A nanobody against a DUF4479 domain-containing protein from Enterococcus faecium

A leucine on one of this target's strands offered a nonpolar foothold to the starting nanobody's CDR2. The site around it mixed aliphatic side chains with asparagines and an acidic loop. All structures here were modelled, and every effect on binding is a prediction drawn from them, not a measurement.

The target sequence: MHKGSIFDKIRQENDRGGTEMIFAYNKEHVGDVLLVIVADDQGAENQVKRVGDVARVSLVEAPETVVAWNIFNASALLGDINGTGQVTLTDEQIEKANTAIK

The starting nanobody: QVQLQESGGGLVQAGGSLRLSCAGSGRTDSIDQMAWFRQAPGKEREFVSSIYLNFGITVYRDSVKGRFTIARDNAANAVYLQMNSLKPEDTAVYYCAALSFREEERYWGQGTQVTVSS

Numbering runs sequentially along each chain, without an antibody scheme. Every mutation was in the binder, and each variant was compared with the parent sequence, the best design up to that point.

The first variant, F101→K + R102→W, changed CDR3. F101 had rested on target V48, V57 and N70, and R102 on target F72, close to the like charge of R50. Predicted binding went sharply downward, and no reliable pose emerged. Lysine probably suited the valine patch poorly, but the two mutations were not separated.

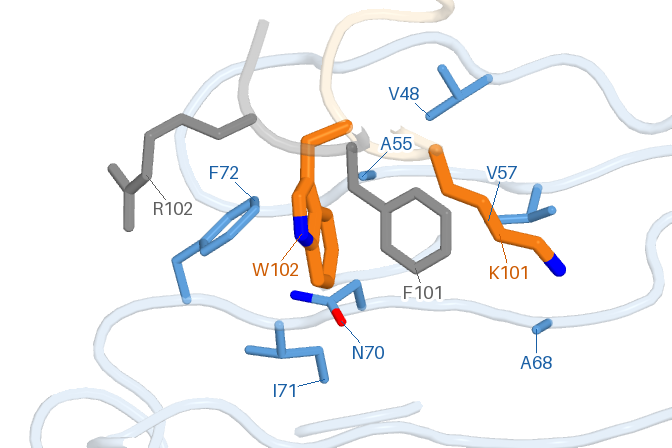
F101→K + R102→W laid onto the parent's pose near target V48, V57 and F72, with old side chains gray, new ones orange and target residues blue. Dashes in these pictures mark polar contacts in a single prediction; the text goes by what most predictions agree on, which may be fewer bonds.

Y52→L + F55→L replaced two CDR2 rings, the first touching target L35 and A68, the second target A24, Y25, V30 and L35. The predicted outcome was a large loss, with no dependable pose. Leucines are hydrophobic too, so size or flatness may have mattered.

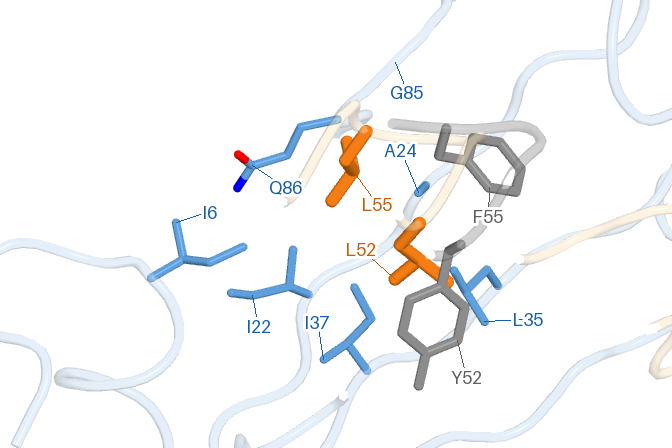
Y52→L + F55→L beside target A24, L35 and I37.

In T58→Y + R102→I + E104→Y, T58 had only grazed target F7, and R102 had touched target F72. E104 had lain along target V48, K49 and R50, hydrogen bonding to the R50 backbone. The computed effect was strongly negative, and the binder's placement became uncertain. Losing an acid beside two basic residues was one possible cause.

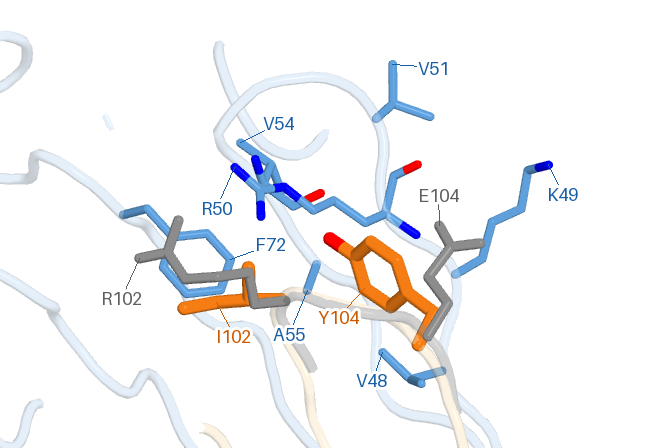
R102→I and E104→Y laid onto the parent's pose near target K49, R50 and F72.

Next came Y52→N + E104→G, removing the ring on target L35 and A68 and the side chain along target V48 to R50. Predicted affinity was greatly lowered, and no convincing complex formed. Both replacements were smaller and presumably gave up packing.

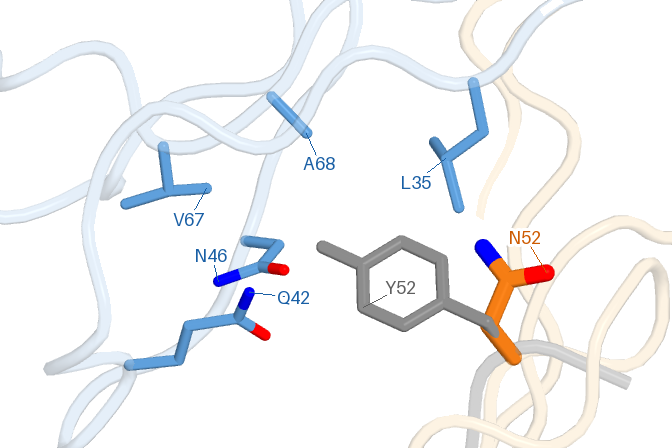
Y52→N laid onto the parent's pose near target L35 and A68.

D32→Y + L99→M + S100→I altered a CDR1 residue with no steady contact and two CDR3 residues, L99 leaning on target V48 and S100 just brushing it. Modelled binding fell steeply. With no trustworthy pose, the contacts could not explain why.

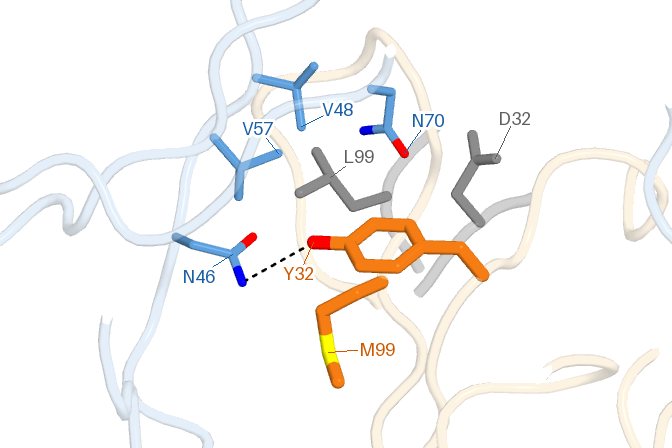
D32→Y and L99→M with target N46, V48 and V57.

R102→W was then tried alone, at the position touching target F72 near R50. The result was a heavy loss of predicted engagement, with no settled pose. Removing the like charge was evidently not enough, and the indole may have been too bulky. This mutation could have accounted for the first variant's result by itself.

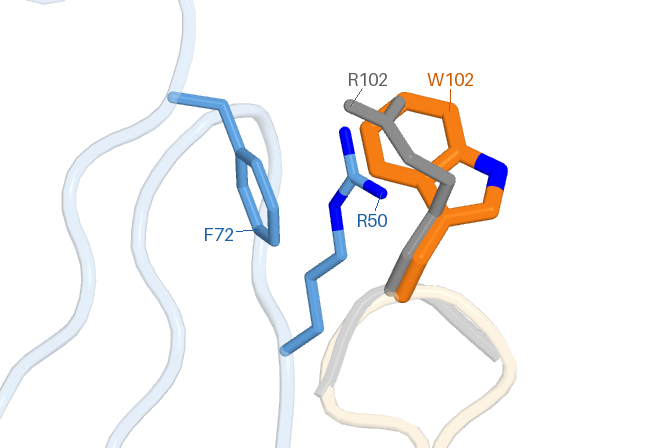
R102→W laid onto the parent's pose beside target R50 and F72.

T58→I + F101→W + R102→G changed the residues that had, respectively, skimmed target F7, covered target V48, V57 and N70, and met target F72. The effect on predicted binding was severely negative, and the binder could not be placed with confidence. Glycine may have loosened CDR3, though no mutation could be singled out.

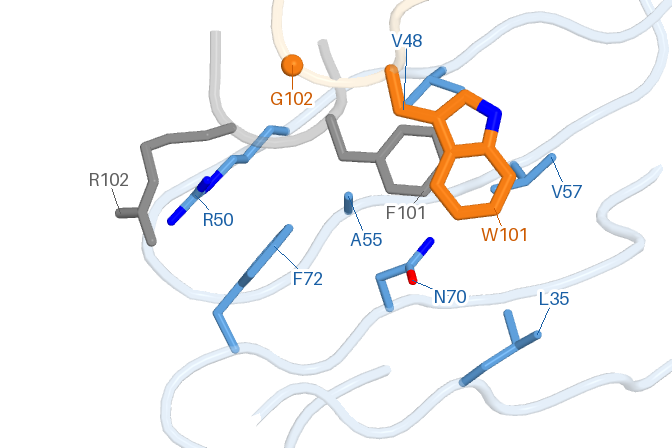
F101→W and R102→G with target V48, V57, N70 and F72.

V59→F enlarged a CDR2 valine that had touched target F7. Predicted affinity was raised, and this became the parent sequence. F59 lay against target I37 and D40, binder Q33 gained a hydrogen bond to target D41, and binder K65 no longer sat near the like charge of target R11. The ring probably reached surface that valine could not.

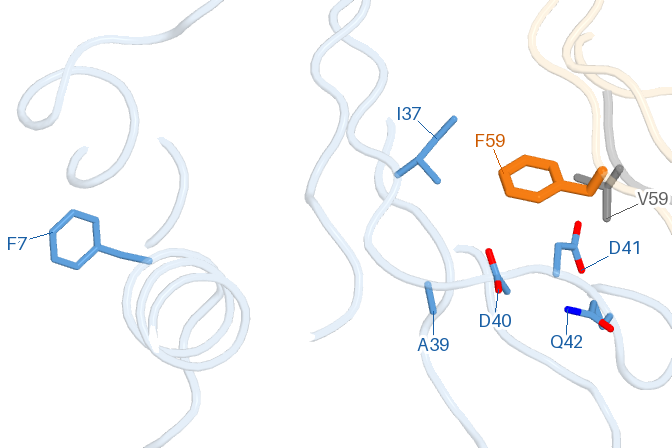
V59→F with target F7, I37 and D40.

In Q33→K + E103→D, the CDR1 glutamine had hydrogen bonded to target D41 and N46, while E103 in CDR3 had no regular partner. Computed binding moved upward, and both mutations were carried forward. K33 formed a salt bridge with target D41 and kept the N46 bond, and the binder's Y60 gained a backbone hydrogen bond to target Q42. D103 still lacked a partner, making the charge pair the likelier explanation, though it was not isolated.

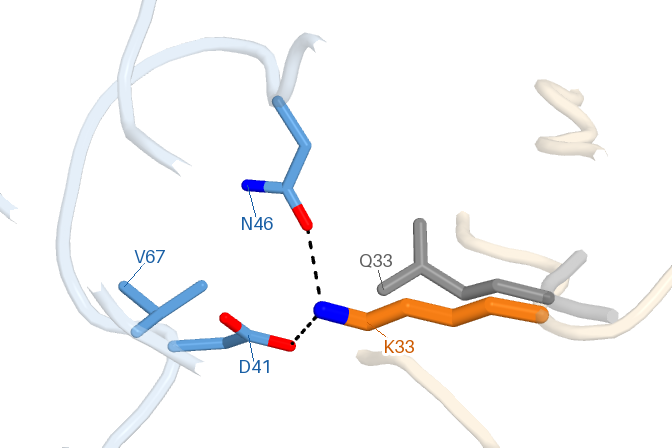
Q33→K with target D41 and N46.

Y52→V + L99→I put beta-branched residues where Y52 had covered target L35, I37 and A68, and L99 target N46 and V48. The outcome was a large predicted loss. The pose shifted, V52 scarcely reached target L35, I99 made no lasting contact, and binder K33 lost its bond to target N46. Both side chains apparently lacked the necessary reach or shape.

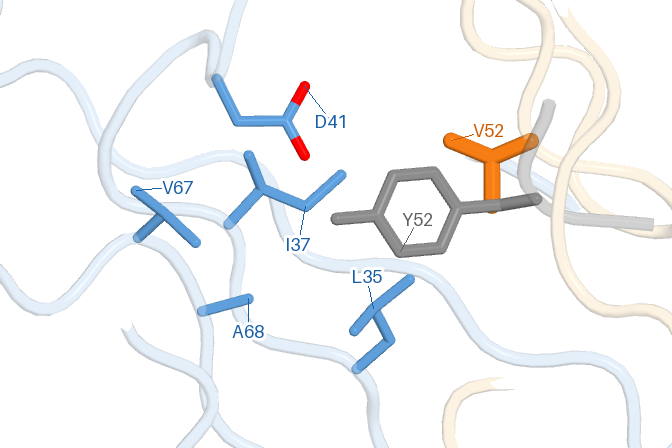
Y52→V with target L35, I37 and A68.

N54→I replaced a CDR2 asparagine resting on target V30, in a helix. The modelled effect on binding was negative. I54 touched target N26 and H29 as well as V30, but binder Y52 lost target A68 and binder F101 lost target L35. The local gain may have cost packing elsewhere.

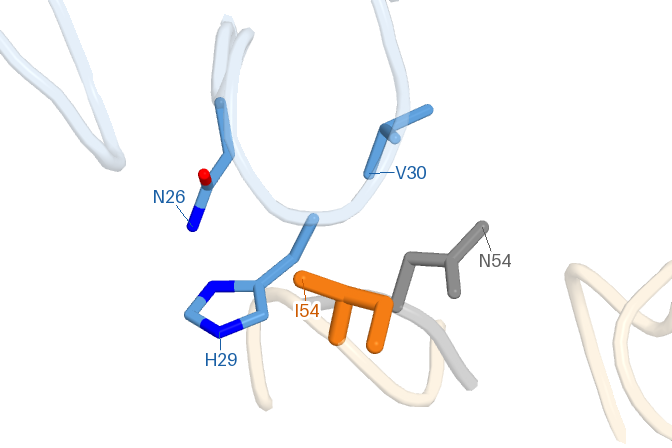
N54→I with target N26, H29 and V30.

Then came F55→Y + F101→W + E104→Q. F55 had sat on target A24, Y25, V30 and L35, F101 on target L35, V57 and N70, and E104 on target K49 and R50, bonding to the latter's backbone. Expected affinity rose, and all three entered the parent sequence. In a shifted pose, Y55 added target N26, W101 covered target L35, V48 and V57 and hydrogen bonded to N46, and Q104 bonded to the target's V48 backbone. Binder N54 gained a backbone hydrogen bond to target N26, while binder K33 lost its bond to target N46. An indole, offering both nonpolar surface and a donor, plausibly suited this mixed patch, but the credit belonged to the set.

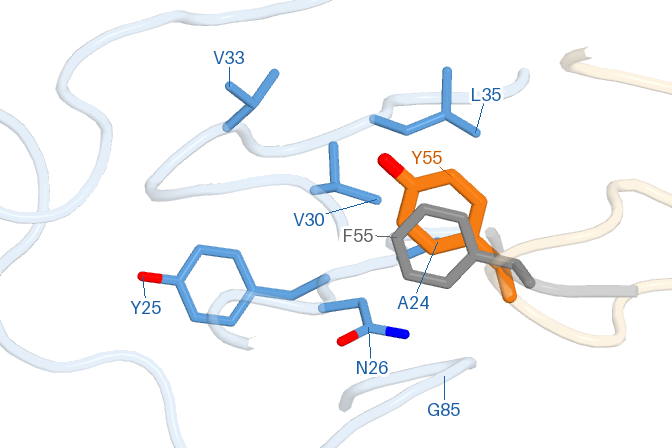
F55→Y with target A24, Y25, N26, V30 and L35.

In Y52→H + Y55→F + L99→V, the old residues had touched target L35 and I37, the target patch from A24 to L35, and target E45 and N46, respectively. Predicted binding went down. F55 kept the same neighbours, but H52 retained only target I37 and V99 lost steady contact. Binder W101 lost target L35, V48 and its N46 bond. Smaller residues at 52 and 99 probably cost more than a new salt bridge from binder D62 to target K9 returned.

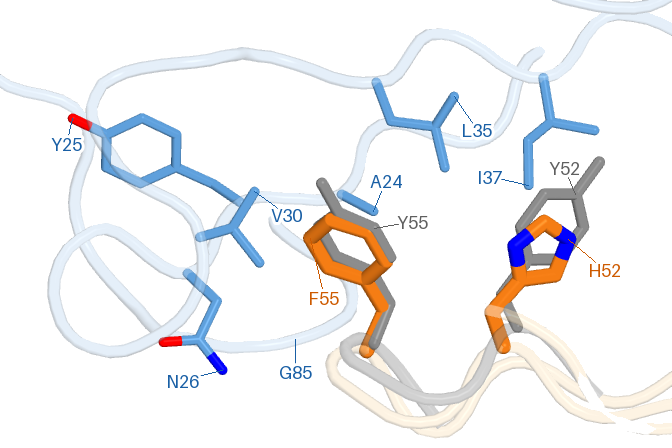
Y52→H and Y55→F with target Y25, V30, L35 and I37.

Y52→L + I57→M changed the ring on target L35 and I37 and a CDR2 isoleucine on target I22, I37 and Q86. The computed outcome was a major loss. L52 hardly met either partner, M57 lost target Q86, and binder F59 came off target I22 and I37. These CDR2 side chains seemed to pack as a unit.

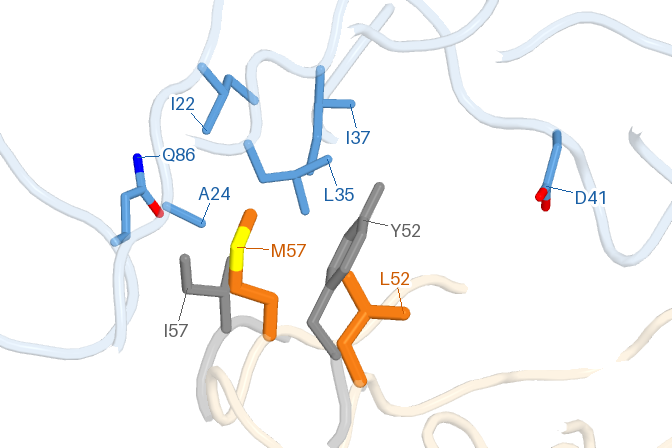
Y52→L + I57→M with target I22, L35, I37 and Q86.

K33→R + N54→Y + Y55→R altered the lysine paired with target D41, the asparagine at target N26 and V30, and the ring on the target's A24 to L35 patch. The predicted effect was negative. R33 kept the salt bridge, Y54 added target H29, and R55 retained its patch except target N26. However, binder F59, L99 and W101 lost target I22, N46 and L35, respectively, suggesting a poorer overall fit.

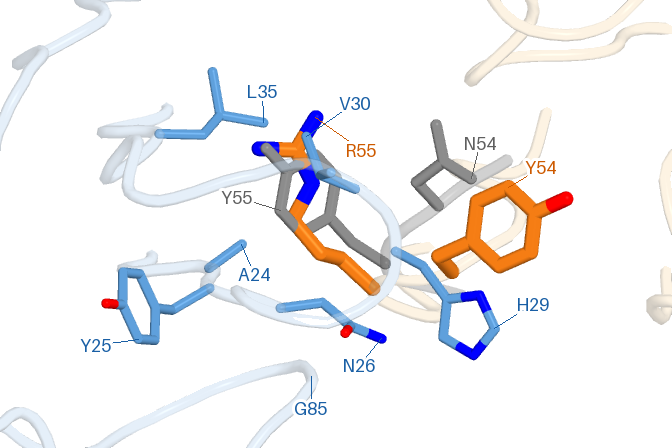
N54→Y and Y55→R with target N26, H29, V30 and L35.

Y52→K + N54→H + Y55→D rewrote the CDR2 stretch that covered target A24 to N26, V30, L35 and I37. Modelled affinity dropped far below the parent's, and no credible pose remained. Burying two charges on largely nonpolar surface was a likely cause.

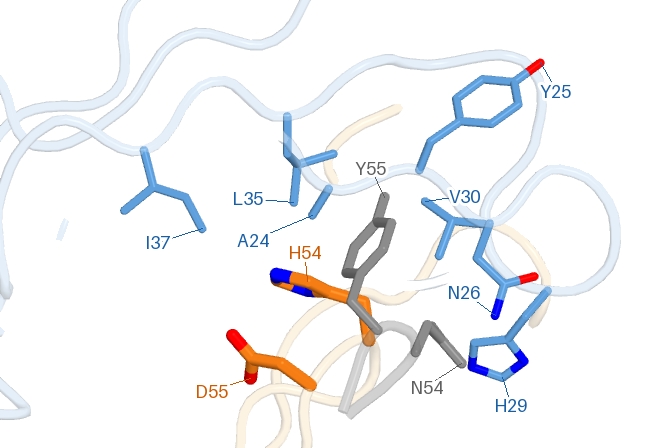
N54→H and Y55→D with target A24, N26, V30 and L35.

In Y52→L + F59→Y + W101→Y, Y52 had touched target L35 and I37, F59 target I22, I37 and D40, and W101 target L35, N46, V48 and V57. Predicted binding turned sharply downward. L52 only skimmed its partners, Y59 kept just target D40, and Y101 just target N46, hydrogen bond included. Polar contacts apparently could not make up for the lost hydrophobic packing.

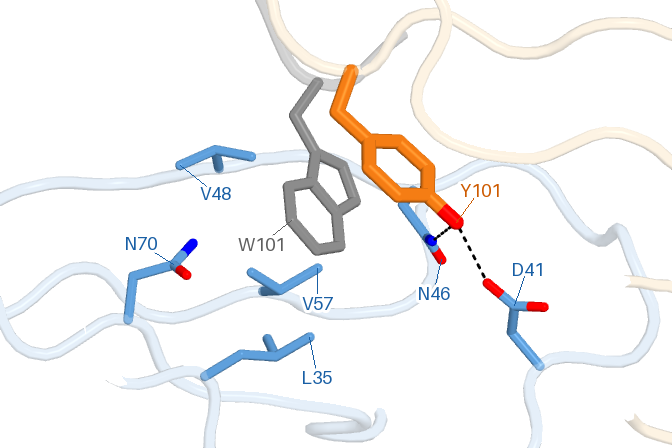
W101→Y with target L35, N46, V48 and V57.

Y55→F alone removed the hydroxyl from the ring on target A24, Y25, N26, V30 and L35. The outcome was essentially no change in predicted engagement, and the parent sequence kept Y55. All those contacts persisted, so the hydroxyl seemed dispensable, and the earlier three-mutation gain probably came from F101→W, E104→Q or both.

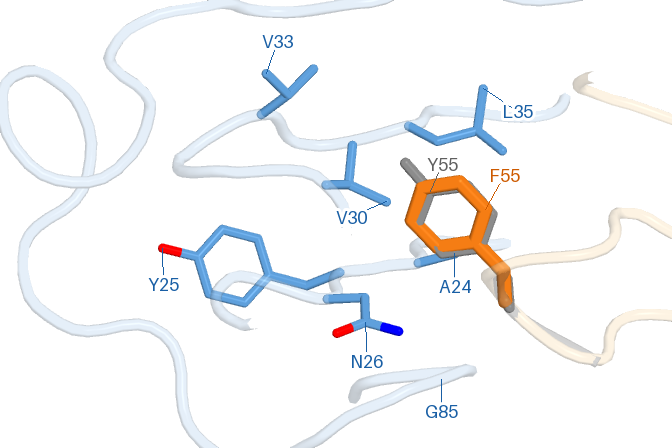
Y55→F with target A24, Y25, N26, V30 and L35.

Y52→I alone exchanged the ring on target L35 and I37 for a branched chain. The effect on computed binding was negative. I52 still touched both, but binder I57 lost target I22 and Q86, and binder F59 lost target I22. Tyrosine may therefore have helped to seat its neighbours.

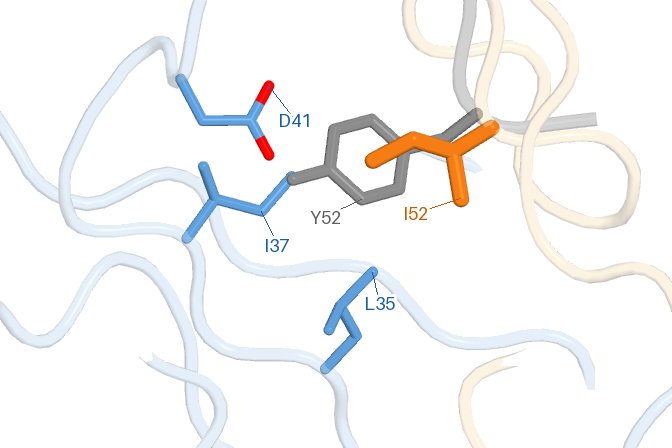
Y52→I with target L35, I37 and D41.

The best design overall carried Q33→K + F55→Y + V59→F + F101→W + E103→D + E104→Q. It was predicted to bind far better than the starting nanobody, through a confidently modelled interface.

Its sequence: QVQLQESGGGLVQAGGSLRLSCAGSGRTDSIDKMAWFRQAPGKEREFVSSIYLNYGITFYRDSVKGRFTIARDNAANAVYLQMNSLKPEDTAVYYCAALSWRDQERYWGQGTQVTVSS

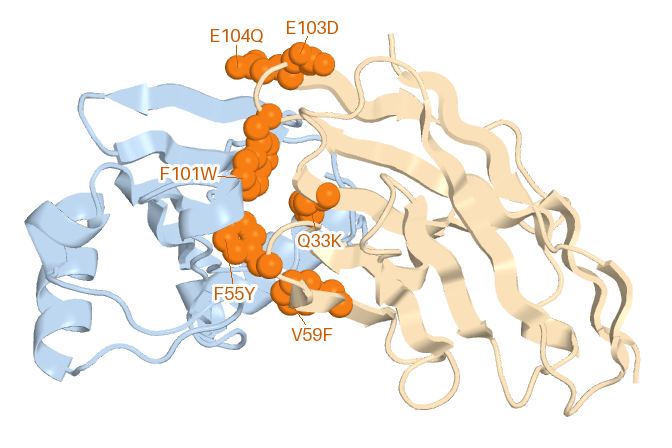
The final complex, with the target pale blue, the binder pale orange and side chains that differ from the start as orange spheres.

The predictions favored a binder that covered the target's nonpolar strand surface, around I22, L35 and I37, with a closely packed CDR2. That meant tyrosine at binder position 52, tyrosine or phenylalanine at 55, isoleucine at 57 and phenylalanine at 59, with asparagine preferred to isoleucine at 54. In CDR3, the favored combination put W101 across target L35, V48 and V57 with a hydrogen bond to N46, L99 against target E45 and N46, and Q104 at the target's V48 backbone. A lysine at binder position 33 complemented target D41. These CDR1 and CDR3 choices, like I57, were tested only alongside other mutations.

The predictions most consistently disfavored replacing binder Y52, since every variant that did so fared worse. They also went against tryptophan at binder position 102 in the starting design, and against combinations that replaced L99 or put charges in place of the CDR2 rings. Extra contact at one position was not enough when packing elsewhere on the strands was lost.